Client: How does my starting design, a 78-residue minibinder, sit on the Ras-associating domain of mouse Ral guanine nucleotide dissociation stimulator-like 2?

Target: DCRIIRVQMELGEDGSVYKSILVTSQDKAPSVISRVLKKNNRDSAVASEFELVQLLPGDRELTIPHSANVFYAMDGASHDFLLRQRRR

Starting design: SMILREMRRALRKVENGEASLEEVMIMLADVYQEYKRQHSNPEVRKLFREALKLADDEDAEEFIIKLKKLIKKVEENN

Predicted starting complex, target first:
């Protein structure tokens, strides 16, 4: 099955840009990250440098592991996500 | 039906430039959820998924072709 998520990627200016991404039951985090990068005119080959983070009510965050299937790992309370560079 | 009405509206909006492909993808995804609540035709469900993927891939020409085929198929099953 599938669902639409909104992913924010900050571009270094005020007013973050959201892109809508179709997530299927076959999508692991790297494939979703790659599509967000592609839709933002960025090199999708650097997907491993980014993490996909679900934004939840109460200012909570859920980081989606790269090995995880996004469709099944995401929390049902939100369809809002953030793409940011991985911390070390 | 409401499903057909919404699909025709989505087609008109993308053809007339009244909505972006992203906006129409969201509209169609909502229609697909409603379709699944009411109907189970696997061929129609496949066409919905194919159209949504084309919109996500930002392939507007192929999306319009697929959406027209989807609408016709839903009409035939009424």
């Amino acid at each position: 099955d599938c669902r639409i998520i909104r992913v924010q990627m900050e571009l270094g200016e005020d007013g973050s840009v959201y892109k809508s991404i179709l997530v299927t039951s076959q999508d692991k985090a790297p494939s979703v990250i790659s599509r967000v990068l592609k839709k933002n005119n960025r090199d999708s080959a650097v997907a491993s440098e980014f993490e996909l983070v679900q934004l939840l009510p109460g200012d909570r965050e859920l980081t989606i592991p790269h090995s995880a299937n996004v469709f099944y790992a995401m929390d049902g309370a939100s369809h809002d996500f953030l793409l940011r560079q991985r911390r070390r | 039906s409401m499903i057909l009405r919404e699909m025709r509206r989505a087609l008109r909006k993308v053809e007339n430039g009244e909505a972006s492909l992203e906006e129409v993808m969201i509209m169609l995804a909502d229609v697909y959820q409603e379709y699944k609540r009411q109907h189970s035709n696997p061929e129609v469900r496949k066409l919905f998924r194919e159209a949504l993927k084309l919109a996500d891939d930002e392939d507007a020409e192929e999306f319009i072709i697929k959406l027209k085929k989807l609408i016709k198929k839903v009409e035939e099953n009424n």

Consultant: The structures and changes in binding discussed here are all computed, not measured. The binder's second helix lies against the target's strands. On that helix, Glu22 hydrogen-bonds to the backbone and side chain of target Ser20, Met25 rests on Ile4 and Ser20, Ala29 meets Ile4, Tyr32 leans on Cys2, and Lys36 forms a salt bridge with Asp1. From the third helix, Leu52 and Asp56 contact target Leu22. Asp56 also hydrogen-bonds to the Leu22 backbone and forms salt bridges with Arg35 and Lys39 in a helical part of the target.

Client: What does L67T do?

Consultant: Binder Leu67, in the fourth helix, has no lasting contact with the target. The replacement is predicted to be tolerated, without benefit, so the starting sequence remains the working design. Threonine stays off the target too. Binder Lys53 approaches the similarly charged target Arg35, and the Asp56 backbone loses a hydrogen bond to target Lys39, apparently at little cost.

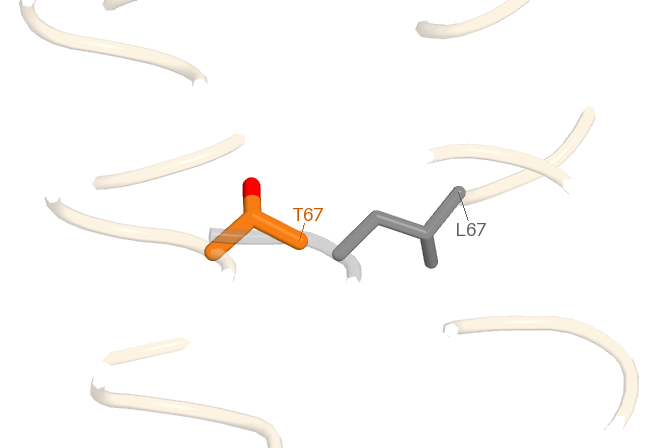
L67T is shown with the old side chain gray and the new one orange; target residues, blue when present, are too distant to be drawn. In every panel, a dashed line is a polar contact in that particular model; the description keeps to bonds found in a majority of the models.

Client: And Q33L?

Consultant: Gln33, in the binder's second helix, only grazes target Cys2. This variant underperforms in silico and is set aside. Leucine finds no stable partner on the target, so it may leave a hydrophobic group exposed where a polar amide is more comfortable.

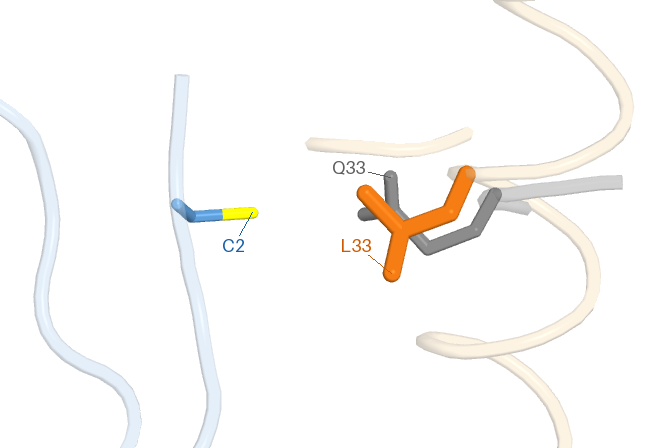
The Q33L replacement is shown beside target Cys2.

Client: What about L21M together with V24I?

Consultant: Both positions are in the binder's second helix, and neither engages the target consistently. Predicted affinity is about the same, and the pair is not kept. The new side chains also stay out of the interface. Binder Ile26 settles against target Ile4, and Tyr32 gains packing and a hydrogen bond with target Asp1, so extra contacts alone need not signal an advantage.

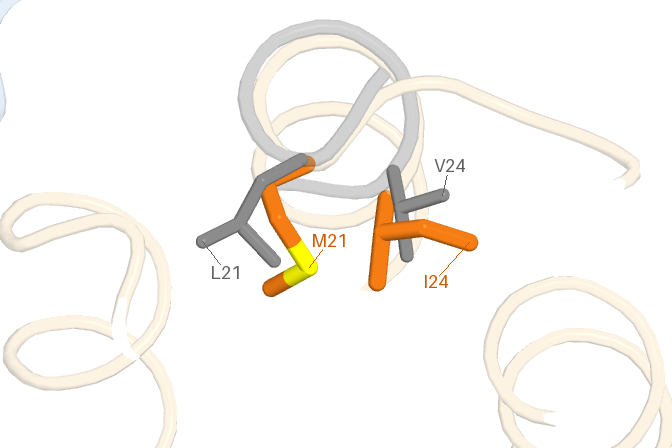
L21M and V24I are shown with no target residue near enough to draw.

Client: How does G17K fare?

Consultant: Gly17 lies in a binder loop, without a steady target partner. Lysine is expected to enhance affinity slightly, and it enters the working design. It makes no steady contact either, so the contacts do not explain this small gain.

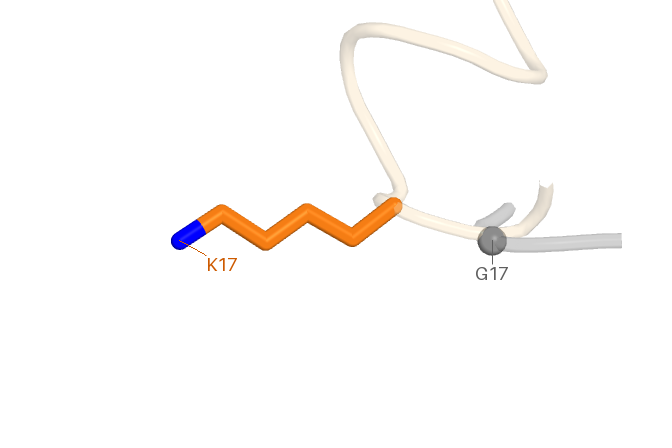
G17K is shown in its loop, with no target residue within drawing range.

Client: What happens with A29M and K66T?

Consultant: Binder Ala29 touches target Ile4, while Lys66, in the fourth helix, is outside the interface. The variant outperforms the working design in silico, and both replacements are carried forward. Met29 stretches across target Cys2, Arg3 and Ile4, whereas Thr66 remains unengaged. A longer, flexible side chain fitting along the strand is a plausible reason, but the two arrive together, so neither can be credited alone.

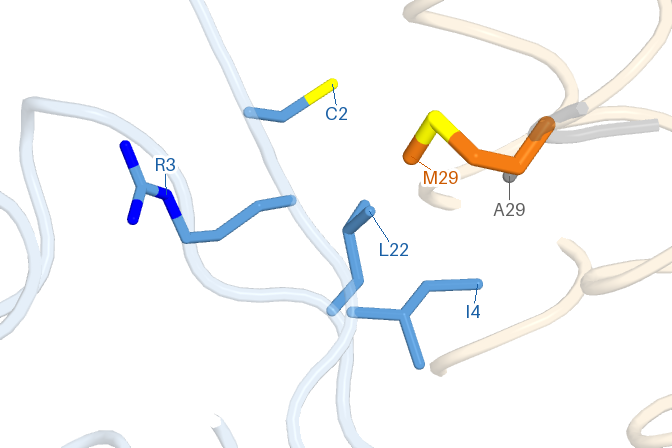
A29M is shown with target Cys2, Arg3, Ile4 and Leu22.

Client: What is the effect of E58Q?

Consultant: Glu58, in a binder loop, brushes target Lys39. The replacement is expected to reduce affinity slightly, so glutamate stays. Glutamine keeps that faint contact. Elsewhere, binder Arg49 takes over from Lys36 in pairing with target Asp1, and Leu52 loses its packing against target Leu22. Those shifts, or the loss of a negative charge near Lys39, could account for the dip.

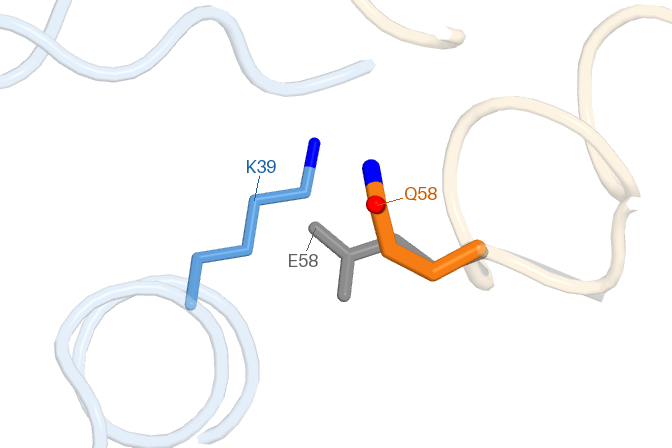
E58Q is shown next to target Lys39.

Client: And E23N combined with E58D?

Consultant: Binder Glu23, in the second helix, has no persistent target contact, and Glu58 has just its light touch on target Lys39. The pair is predicted to be tolerated, leaving the working design as it is. Neither new residue holds on to the target. Aspartate preserves the charge that glutamine removes, which may suggest that charge matters more than contact at 58, though the accompanying replacement blurs the comparison.

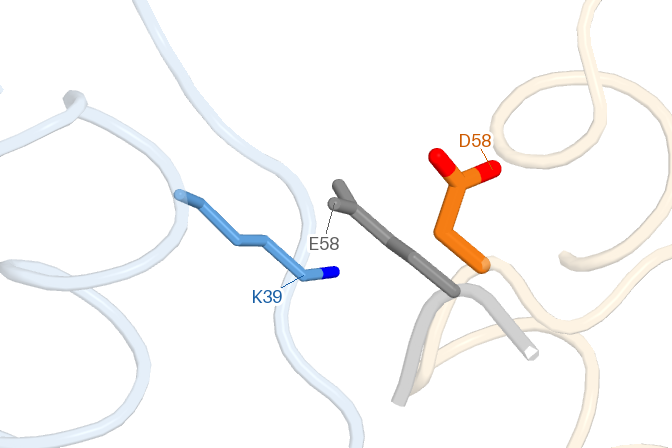
E58D is shown next to target Lys39.

Client: What comes of M29W with D56W?

Consultant: Binder Met29 covers target Cys2, Arg3 and Ile4, while Asp56 links to Leu22, Arg35 and Lys39. This combination is predicted to be severely damaging and is dropped. The binder cannot be placed reliably on the target, so there are no new contacts to interpret. Tryptophan cannot form aspartate's salt bridges, and either bulky ring might crowd the interface, but their effects cannot be separated.

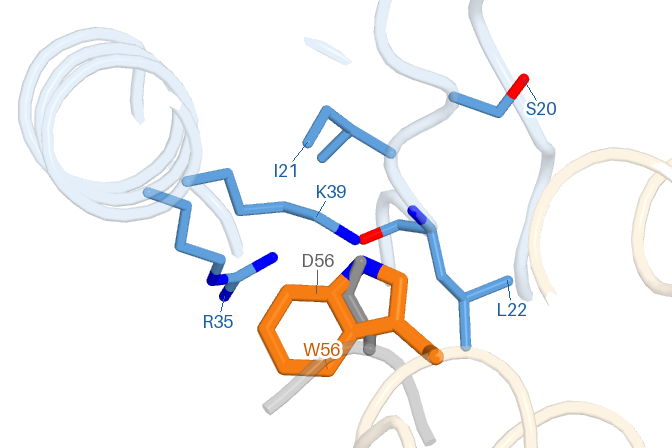
D56W is shown with target Ser20, Ile21, Leu22, Arg35 and Lys39.

Client: What about I26W?

Consultant: Ile26, in the binder's second helix, makes only glancing contact with target Ile4 and Ser20. Tryptophan is predicted to be advantageous here and joins the working design. It lies against target Ile4, Arg6, Ser20 and His79, and hydrogen-bonds to Ser20. The broad indole probably covers a surface that isoleucine cannot span, while its ring NH offers a hydrogen-bond donor.

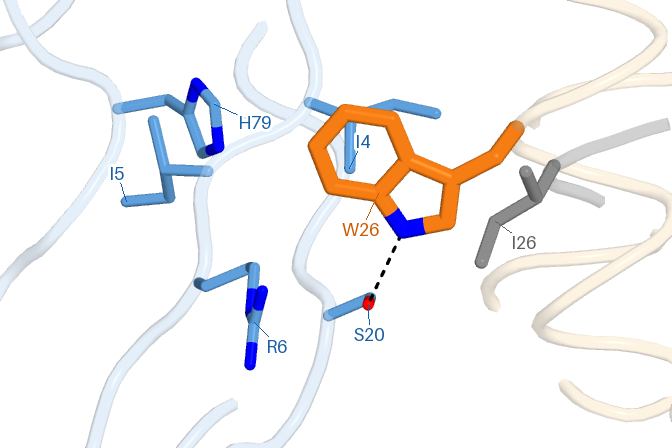
I26W is shown with target Ile4, Ile5, Arg6, Ser20 and His79.

Client: How does K36H compare?

Consultant: Binder Lys36 forms the salt bridge with target Asp1. The variant performs about level with the working design in silico, and lysine is retained. Histidine only skims Asp1, which suggests the bridge contributes little, as is common for charge pairs exposed to water.

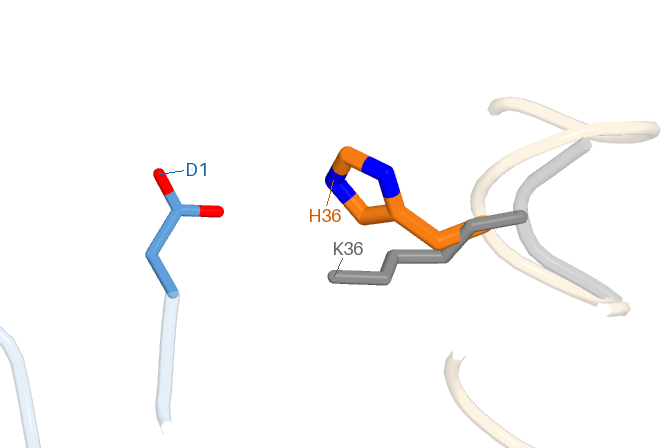
K36H is shown beside target Asp1.

Client: And K53F?

Consultant: Lys53, in the binder's third helix, has marginal contact with target Leu22. Phenylalanine is expected to reduce affinity and is not adopted. Its ring does rest against target Leu22 and Thr24, so the contacts offer no clear explanation. The position may simply suit a flexible, polar side chain better.

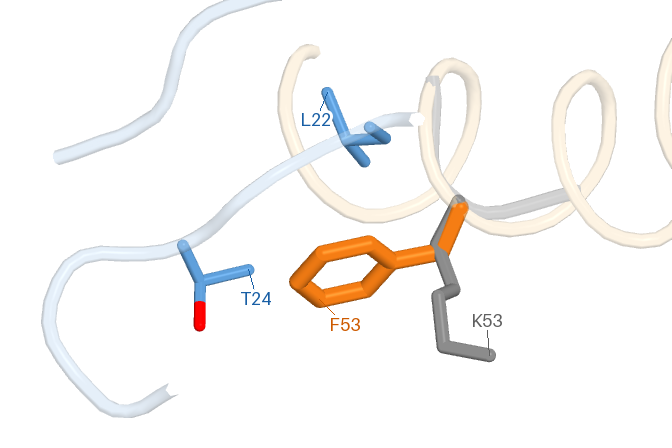
K53F is shown with target Leu22 and Thr24.

Client: What does W26D do?

Consultant: Binder Trp26 spans target Ile4, Arg6, Ser20 and His79, with a hydrogen bond to Ser20. With aspartate there, the variant underperforms in silico, so tryptophan stays. Asp26 also hydrogen-bonds to Ser20 and adds a salt bridge with Arg6, but these apparently do not make up for the lost packing.

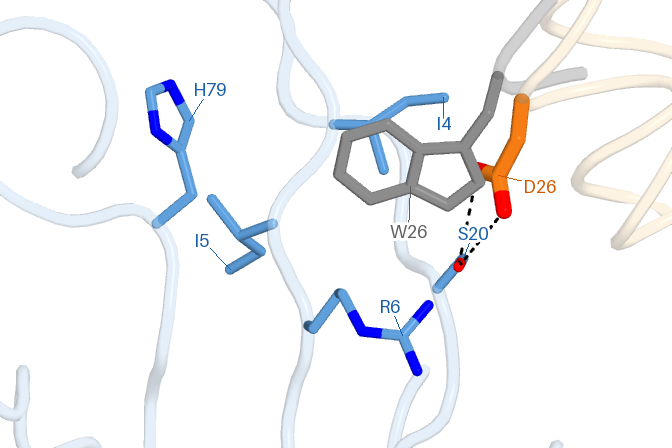
W26D is shown among target Ile4, Ile5, Arg6, Ser20 and His79.

Client: And W26R?

Consultant: This replaces the same indole, lying across the target patch from Ile4 and Ser20 to Arg6 and His79. It is predicted to be damaging, and the working design is unchanged. Arginine retains contact with Ile4 and a hydrogen bond to Ser20, but loses the remaining packing. Since either charge keeps a hydrogen bond yet falls short, broad coverage is the likelier source of tryptophan's advantage.

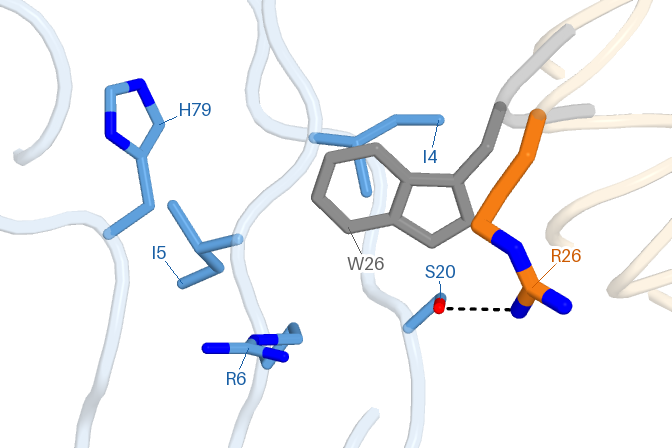
W26R is shown among target Ile4, Ile5, Arg6, Ser20 and His79.

Client: What about W26F with M29W?

Consultant: Binder Trp26 covers that patch, and Met29 follows target Cys2, Arg3 and Ile4 beside it. The variant underperforms by a wide margin in silico and is discarded. No dependable bound arrangement emerges. Both variants containing Trp29 behave this way, hinting that a large, rigid ring does not fit there. However, M29W never appears alone, and phenylalanine at 26 also gives up the indole's size and NH.

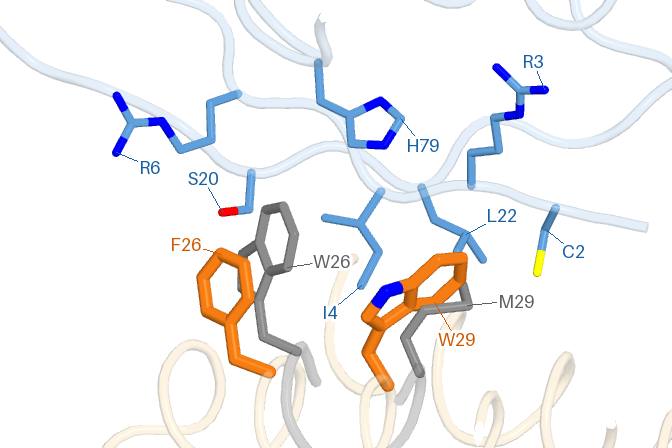
W26F and M29W are shown with target Cys2, Arg3, Ile4, Arg6, Ser20, Leu22 and His79.

Client: Which design is best overall?

Consultant: The one carrying G17K, I26W, A29M and K66T. It far outperforms the starting design in silico, although confidence in its predicted interface is only moderate.

Final design: SMILREMRRALRKVENKEASLEEVMWMLMDVYQEYKRQHSNPEVRKLFREALKLADDEDAEEFIITLKKLIKKVEENN

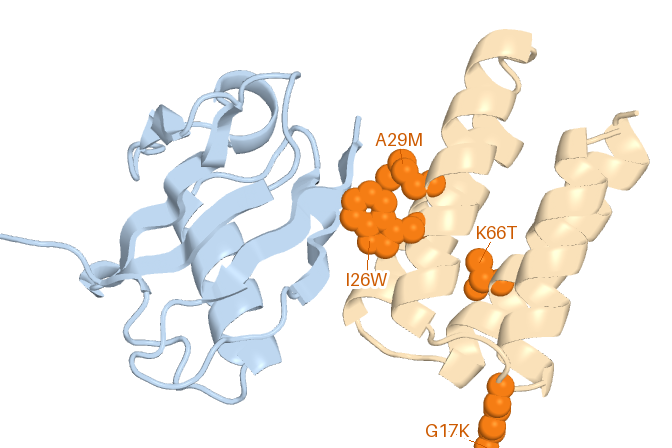
The whole final complex is shown with the target pale blue, the binder pale orange and side chains that differ from the start as orange spheres.

Client: So what does this target want from a binder?

Consultant: The predictions favor broad packing over the target's strands around Ile4 and Ser20, supplied by tryptophan at binder position 26 and flexible, hydrophobic methionines at 25 and probably 29. Acidic binder residues flank that patch: Glu22 hydrogen-bonds to target Ser20, and Asp56 pairs with target Arg35 and Lys39. Binder Tyr32 and Leu52 add packing against target Cys2 and Leu22, respectively. Among these positions, only 26 is varied alone, so the case for the others rests mainly on modelled contacts. Lysine at binder position 17 and an acid at 58 seem mildly preferred, while the salt bridge from 36 appears dispensable.

The predictions argue against aspartate or arginine at 26, leucine at 33 and phenylalanine at 53. Most strongly, they disfavor tryptophan at 29 combined with either tryptophan at 56 or phenylalanine at 26.